The binder, a nanobody, covers a surface of the Ribonuclease P protein component from Planctomycetota that is built from helices, strands and the loops between them. The strands present mostly hydrophobic side chains. One helical stretch sets phenylalanines beside acidic residues, while another part of the site is rich in lysine and arginine.

Target sequence: MSHTFPKSHHLLSSEQFDRVFAARKSRGDNRLVVYTLPNGLGHPRLGLVVSRKVGNAVVRNRWKRLLREAFRLNQHDLPAADIICLPRPKHTPTLESLSESLQALTRRKR

Starting nanobody: QLQLVESGGGLVQPGGSLRLSCEASGFTYRTGLMGWYRQAPGKQRELVAYIIRGGYTEYADSVKGRFTISRDNAKNTVYLQMNSLRPEDTAIYYCAKLGVSGGEVYYAYWGKGTPVTVSS

Predicted structure:
């Protein structure tokens, strides 16, 4: 089972982000707000929007690194959707905590 | 072809209020991430606030509690209500369509700007 994170699994363009935001499907917990849009690609894609209010560049880069790693390691358990993650500023992230949030917030109800 | 037109700037005394408007035209797609930047003389352009189509908003610390960003999707217009203005808010204010690269927001398109001067 591959745990790679190729460019095809990234949201890269403004248009891709706009489509997900236009769907207005979001969920959150104490760590993340997550927007989702089913994509029909057979695999998830990840986009990040990391606010300056979560911290300085070092803190923001840690958030980005951990979220990308959480996605990479869990992608086979995530739906085939475009997923945008927005970190909340209250928490110090860990790989385990972000993996938990990513899976919980992208799961369909039930 | 893309056009963002700002209005509502002007001269105001400290403690005053202004409401900036930004009308977007020429877009072929819905605009999911819009915001306001400002640039004071001799300073770098800084993000003031942004709003996602779903209603999520974010503010620079220097304006939080005083400024409110909102949008009217039917009019394709974004607003910035600026209250309790201070001389440090003096700048040219730019409306922008924002993009995301490397997990950070950036200005993909912006207007000509509307000047705001706060002076006693």
């Amino acid at each position: 089972m591959s745990h790679t994170f190729p460019k095809s699994h990234h949201l890269l363009s403004s248009e891709q982000f706009d489509r997900v935001f236009a769907a207005r499907k979001s969920r959150g917990d104490n760590r993340l707000v997550v927007y989702t849009l089913p994509n029909g690609l057979g695999h998830p894609r990840l986009g990040l929007v990391v606010s300056r209010k979560v911290g300085n560049a070092v803190v923001r880069n840690r958030w980005k690194r951990l979220l990308r790693e959480a996605f990479r390691l869990n992608q086979h358990d995530l739906p085939a959707a475009d997923i945008i993650c927005l970190p909340r500023p209250k928490h110090t992230p860990t790989l385990e905590s972000l993996s938990e949030s990513l899976q919980a917030l992208t799961r369909r109800k039930r | 072809q893309l056009q963002l037109v700002e209005s509502g700037g002007g001269l105001v005394q400290p403690g005053g209020s202004l409401r900036l408007s930004c009308e977007a035209s020429g877009f072929t797609y819905r605009t999911g991430l819009m915001g306001w930047y400002r640039q004071a003389p001799g300073k770098q352009r800084e993000l003031v606030a942004y709003i996602i189509r779903g209603g999520y908003t974010e503010y620079a610390d220097s304006v939080k509690g005083r400024f409110t960003i909102s949008r009217d999707n039917a009019k394709n217009t974004v607003y910035l209500q600026m209250n309790s203005l201070r001389p440090e808010d003096t700048a040219i204010y730019y409306c922008a369509k924002l993009g995301v690269s490397g997990g950070e927001v950036y200005y993909a398109y912006w207007g000509k700007g509307t000047p705001v001067t706060v002076s006693s």

Every structure here is modelled, and each effect on binding comes from a computed score rather than an experiment. Residues are numbered sequentially along each chain, not by an antibody scheme. Swaps are always in the binder, and each trial is compared with the working design, the best variant so far.

## Trial 1: position 108

The CDR3 swap p.Ala108Asp scores below the starting design and is dropped. Alanine has no lasting contact with the target, and the aspartate variant cannot be placed reliably, so the result has no secure structural explanation.

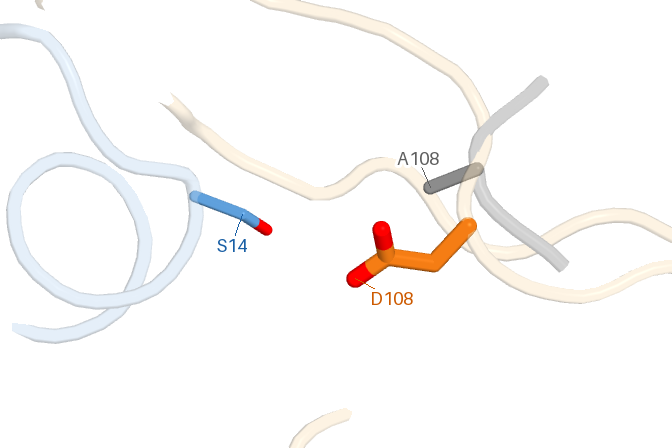
The p.Ala108Asp variant is laid onto the earlier design's pose near target Ser14, with the old side chain gray, the new one orange and target residues blue. Throughout, dashed lines are the polar contacts of just the one model drawn; the text counts only contacts that most of the models share.

## Trial 2: position 107

In CDR3, p.Tyr107Pro is predicted to stabilize the complex and joins the working design. Neither residue holds a contact with the target, and the one new encounter, binder Arg53 near target Arg24, pairs like charges. The contacts do not explain the gain, though proline may restrict the loop to a useful shape.

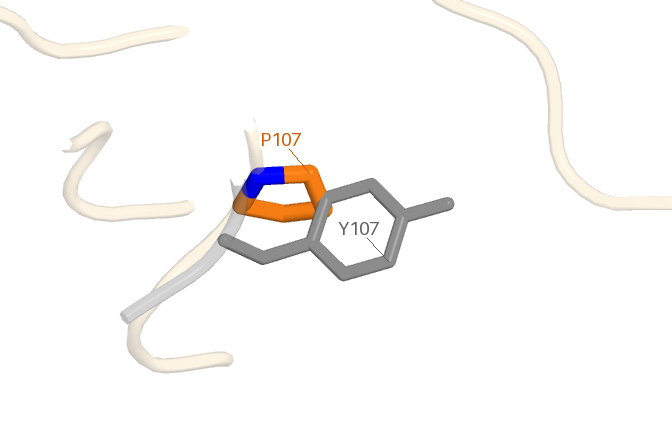
The p.Tyr107Pro swap, with no target residue near enough to draw.

## Trial 3: position 50

Predicted affinity rises with p.Tyr50Phe in CDR2, and the swap is kept. Tyrosine only grazes target Val49 and Ser51, whereas phenylalanine rests against Ser51, perhaps because the ring settles more easily without its hydroxyl. Elsewhere one like-charge pair replaces another: binder Arg53 with target Arg24 gives way to binder Lys64 with target Lys53.

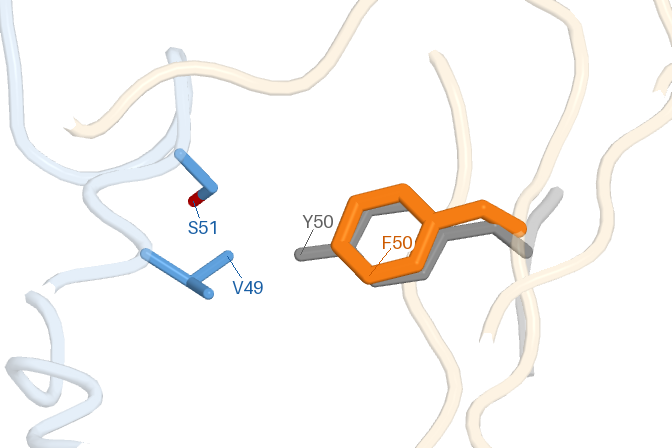
The p.Tyr50Phe swap beside target Val49 and Ser51.

## Trial 4: position 100

With p.Val100Lys in CDR3, predicted binding is far weaker, and valine stays. It nestles against target Phe17 and Val49, while the lysine variant has no dependable modelled position. A long, charged side chain probably suits this hydrophobic patch poorly.

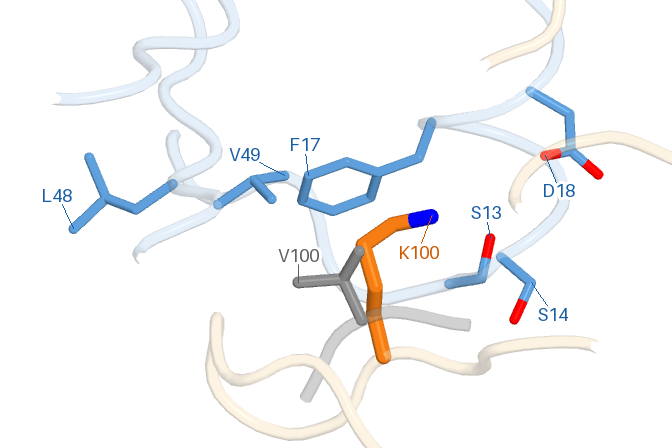
The p.Val100Lys swap among target Ser14, Phe17, Asp18, Leu48 and Val49.

## Trial 5: position 103

The CDR3 swap p.Gly103Tyr scores far below the working design and is discarded. Glycine's backbone hydrogen-bonds to that of target Val50. Tyrosine keeps this bond, adds one to target His10 and lies against target Leu48, Lys64 and Arg68. Meanwhile binder Val100 leaves target Val49 and gains a backbone hydrogen bond to target Ser14. Accommodating the ring may strain a loop that relies on glycine's flexibility, at a cost the added contacts cannot repay.

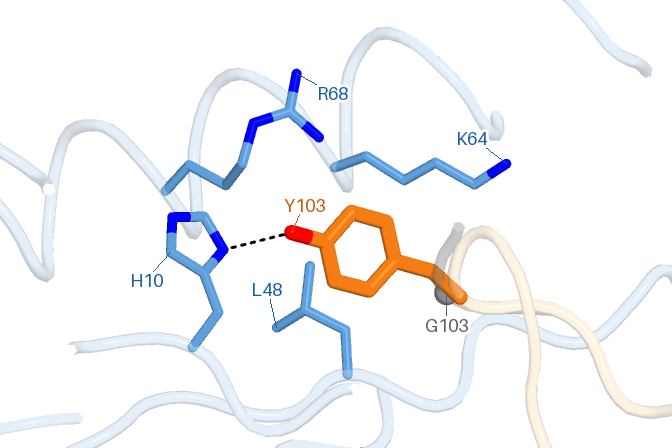
The p.Gly103Tyr swap with target His10, Leu48, Lys64 and Arg68.

## Trial 6: position 108

Applied to the current working design, p.Ala108Asp leaves predicted binding about the same and is not adopted. Alanine remains out of steady contact, and aspartate merely brushes target Ser14. The penalty in trial 1 may therefore reflect the earlier sequence or that uncertain model.

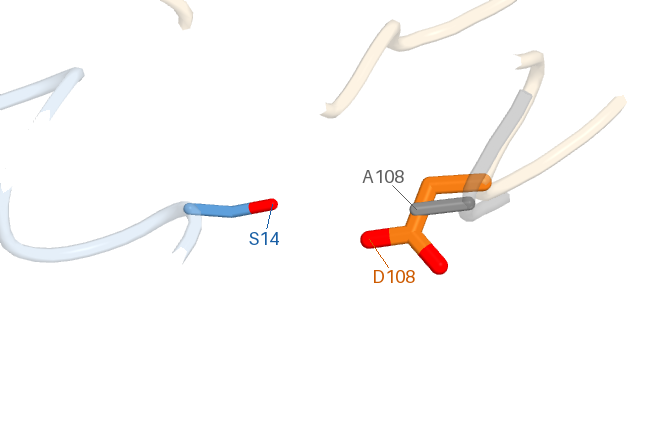
The p.Ala108Asp swap near target Ser14.

## Trial 7: position 29

In CDR1, p.Tyr29Asn scores about level with the working design, which keeps tyrosine. Both residues only skim target Asp18, suggesting that the ring contributes little.

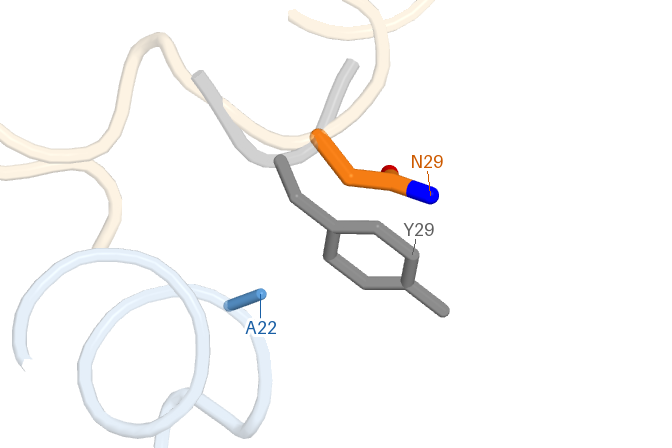
The p.Tyr29Asn swap near target Ala22.

## Trial 8: position 32

Predicted affinity hardly moves with p.Gly32Tyr in CDR1, and glycine stays. Tyrosine preserves the backbone hydrogen bond to target Asp18 and adds packing against target Phe21 and Ala22. Binder Tyr29 and Leu33 also engage Asp18, but binder Phe50 loses its contact with target Ser51. The gains and the loss may cancel.

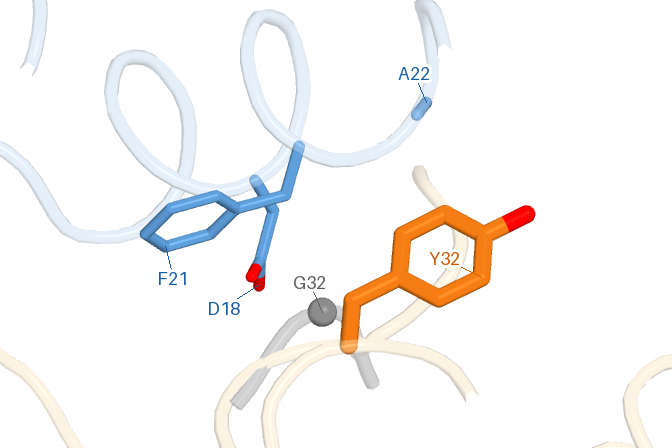
The p.Gly32Tyr swap beside target Asp18, Phe21 and Ala22.

## Trial 9: position 29

The CDR1 swap p.Tyr29Ser is neutral by the score and is set aside. Serine, like tyrosine, makes only glancing contact with target Asp18, so size seems to matter little here.

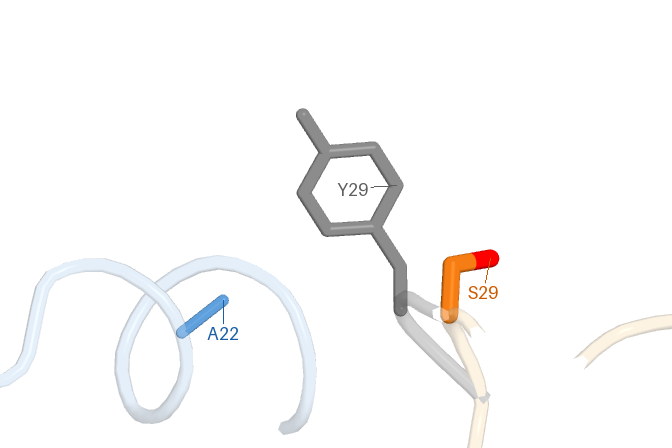
The p.Tyr29Ser swap near target Ala22.

## Trial 10: positions 53 and 58

The CDR2 pair p.Arg53Gly + p.Glu58Asp is predicted to destabilize the complex, and neither swap is kept. Arginine lies against target Phe21 and Ala22, whereas glycine offers a backbone hydrogen bond to target Arg24. Aspartate retains glutamate's hydrogen bond to target Ser51 and its packing against target Lys53. Binder Gly32 also loses its bond to target Asp18. The missing arginine packing is a plausible cause, but the swaps are not tested separately.

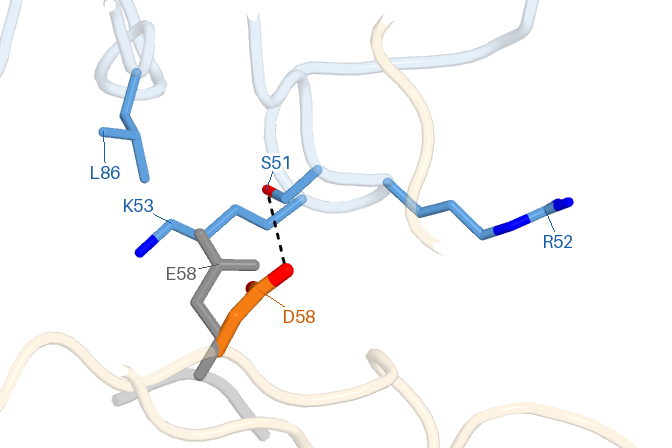
The p.Glu58Asp swap with target Ser51, Arg52, Lys53 and Leu86.

## Trial 11: positions 59 and 100

With p.Tyr59His + p.Val100Thr, in CDR2 and CDR3, predicted binding is essentially unchanged, and the working design stands. Histidine forms a backbone hydrogen bond to target Lys53, which tyrosine scarcely reaches. Threonine keeps valine's contact with target Phe17 but not with Val49. Its valine-like shape may make it tolerable, although one swap could be masking the other.

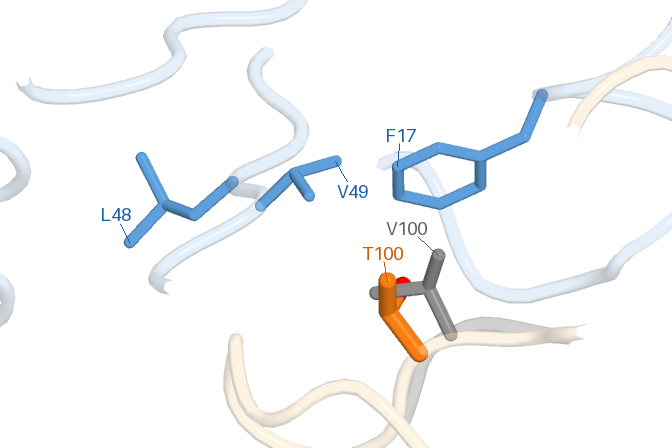
The p.Val100Thr swap beside target Phe17, Leu48 and Val49.

## Trial 12: positions 32 and 58

The combination p.Gly32Ile + p.Glu58Ser, in CDR1 and CDR2, is inferior by the score and is dropped. Isoleucine presses against target Asp18, Phe21 and Ala22 but lacks glycine's backbone bond to Asp18. Serine still hydrogen-bonds to target Ser51 but no longer leans on target Lys53, which gains a backbone bond from binder Thr57.

Among other shifts, binder Ile52 loses target Tyr35, and binder Arg53 leaves target Ala22 and nears the like charge of target Arg24. The branched isoleucine may displace its neighbours, but neither swap can be blamed alone.

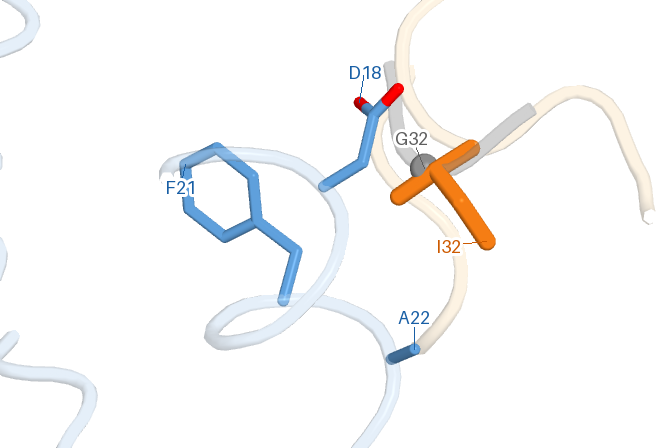
The p.Gly32Ile swap beside target Asp18, Phe21 and Ala22.

## Trial 13: position 99

In CDR3, p.Gly99Gln has little effect on predicted affinity and is not retained. Both residues just brush target Ser14, so the added side chain apparently finds no useful partner.

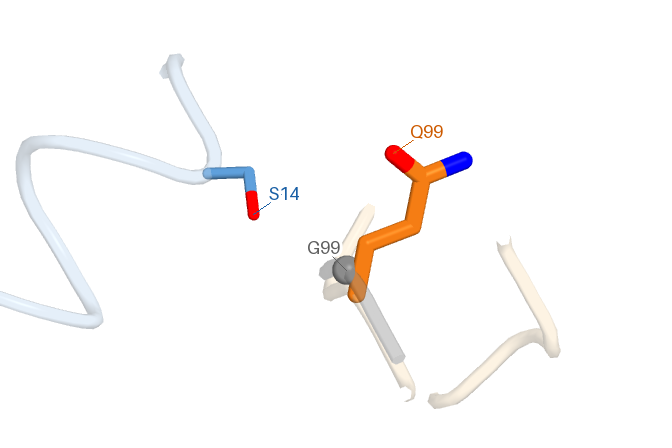
The p.Gly99Gln swap near target Ser14.

## Trial 14: position 29

The CDR1 swap p.Tyr29Asp scores on a par with the working design, and tyrosine again stays. Contact with target Asp18 is marginal before and after, probably too slight for the like charges to matter.

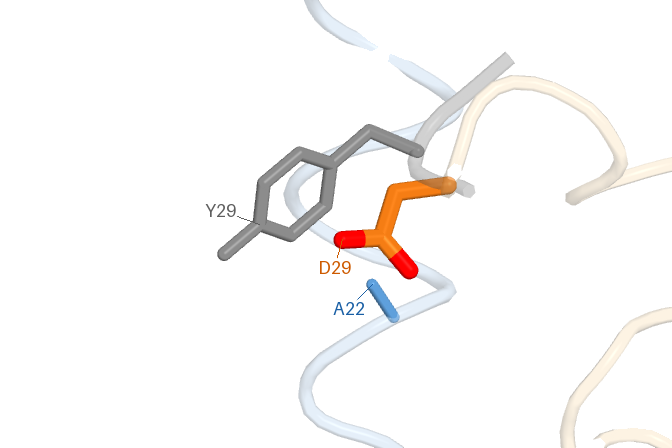
The p.Tyr29Asp swap near target Ala22.

## Trial 15: position 97

Predicted affinity falls with p.Lys97Arg in CDR3, so lysine remains. Both form a salt bridge with target Asp18, leaving the loss unexplained by contacts. Arginine's broad guanidinium group may fit less comfortably than lysine's compact amine.

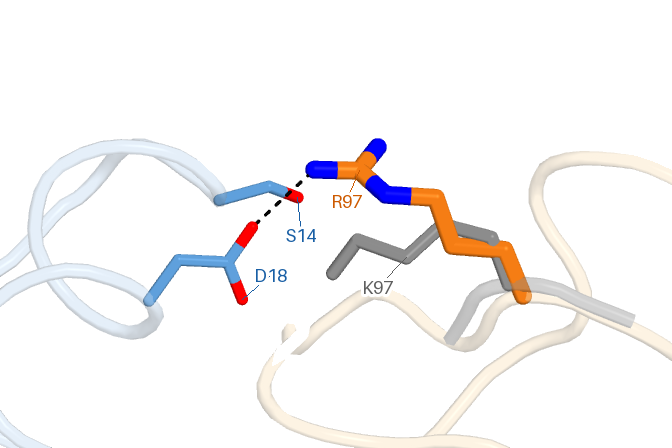
The p.Lys97Arg swap with target Ser14 and Asp18.

## Trial 16: position 58

With p.Glu58Asn in CDR2, predicted binding holds about steady, and the swap is not carried forward. Asparagine keeps the hydrogen bond to target Ser51 and the packing against target Lys53, suggesting that a negative charge is dispensable here. At target Asp18, a salt bridge from binder Arg30 appears as the backbone bond from binder Gly32 disappears.

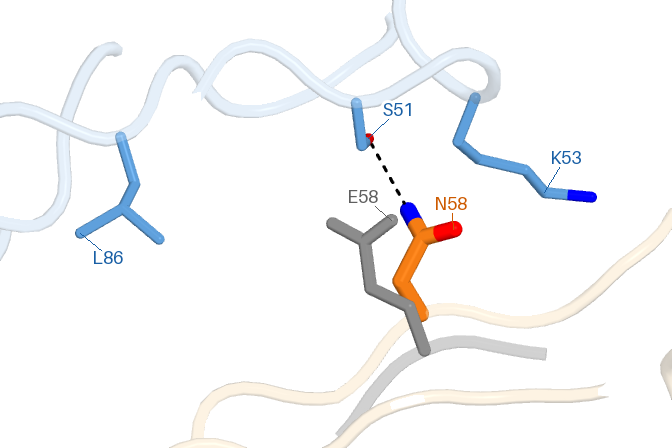
The p.Glu58Asn swap with target Ser51, Lys53 and Leu86.

## Trial 17: positions 101 and 105

The CDR3 pair p.Ser101Arg + p.Val105Leu scores above the working design, and both swaps are adopted. Neither serine nor arginine at 101 engages the target consistently. Leucine settles against target Val49, which the shorter valine only grazes. This added hydrophobic contact is a likely source of the gain, though no variant isolates it.

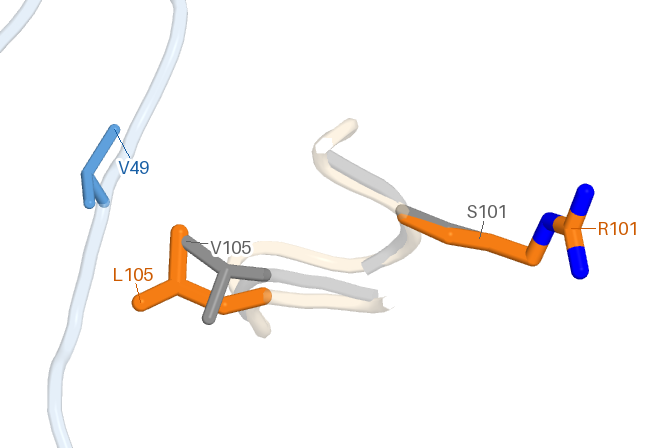
The p.Ser101Arg + p.Val105Leu swaps, shown with target Val49.

## Trial 18: position 100

In CDR3, p.Val100Glu is predicted to destabilize the complex greatly and is discarded. Glutamate touches target Phe17 as valine does, but packing is lost between binder Arg53 and target Arg24, and between binder Glu58 and target Lys53. Together with the lysine result, this suggests that a longer side chain of either charge is costly beside this hydrophobic patch, where it would have to shed water.

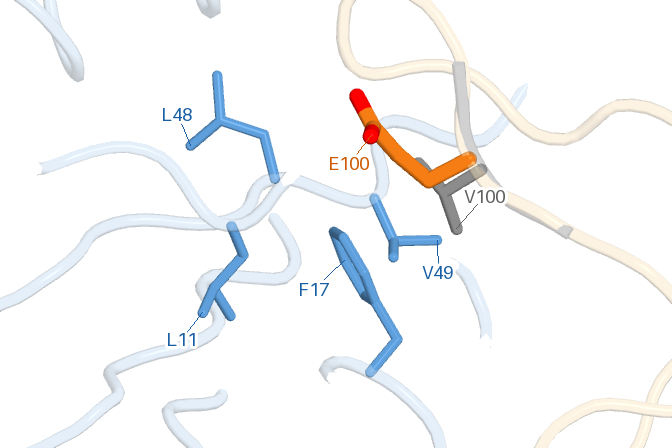
The p.Val100Glu swap among target Leu11, Phe17, Leu48 and Val49.

## Trial 19: positions 52 and 104

Predicted binding is weaker with p.Ile52Leu + p.Glu104Gln, in CDR2 and CDR3, and neither is kept. Leucine preserves isoleucine's packing against target Phe21 and Tyr35. Glutamate lies along target Arg60 and Lys64 and forms salt bridges with both, whereas neutral glutamine only rests on Lys64. Binder Tyr56 also loses target Val33, while binder Arg30 gains a salt bridge to target Glu15. The lost charge pairing at 104 is the likeliest cause, although leucine may contribute.

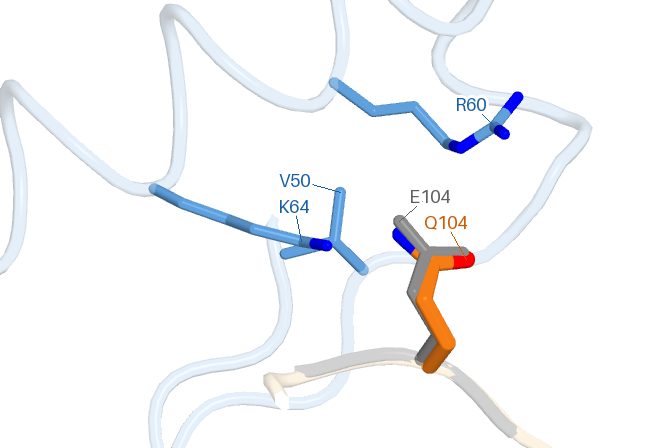
The p.Glu104Gln swap with target Val50, Arg60 and Lys64.

## The resulting design

The best design overall is that of trial 17, carrying p.Tyr50Phe + p.Ser101Arg + p.Val105Leu + p.Tyr107Pro. It is far superior to the start by the score, and its interface is modelled with confidence.

Final nanobody: QLQLVESGGGLVQPGGSLRLSCEASGFTYRTGLMGWYRQAPGKQRELVAFIIRGGYTEYADSVKGRFTISRDNAKNTVYLQMNSLRPEDTAIYYCAKLGVRGGELYPAYWGKGTPVTVSS

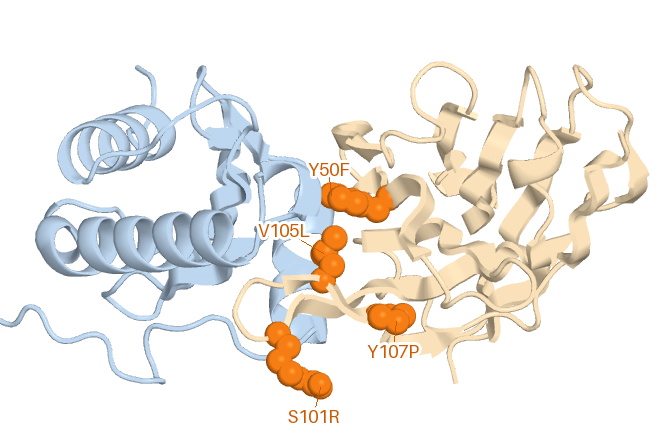
The whole final complex, with the target pale blue, the binder pale orange and the side chains that differ from the start as orange spheres.

## What the target asks of a binder

The predictions favor nonpolar cover for the target's hydrophobic residues. In CDR3, this means a compact, uncharged residue such as Val100 on target Phe17 and, probably, the reach of Leu105 to target Val49. In CDR2, Ile52 meets target Phe21 and Tyr35, Tyr56 meets target Val33 and Leu86, and the long Arg53 side chain lies across target Phe21, Ala22 and Arg24. Phenylalanine is preferred to tyrosine at binder position 50, as is proline at 107, despite its lack of direct contact.

Among the polar contacts, the predictions favor lysine at binder position 97 opposite target Asp18 and, apparently, an acid at 104 opposite target Arg60 and Lys64. Glycine suits position 103, whose backbone pairs with target Val50. Position 58 hydrogen-bonds to target Ser51 and is served about equally by glutamate or asparagine, while positions 29 and 99 tolerate the swaps tried without benefit.

The changes most to avoid are a charge at binder position 100 and a bulky ring at 103, followed by arginine at 97. Extra contacts alone do not ensure stronger predicted binding, particularly when existing packing is lost in making them.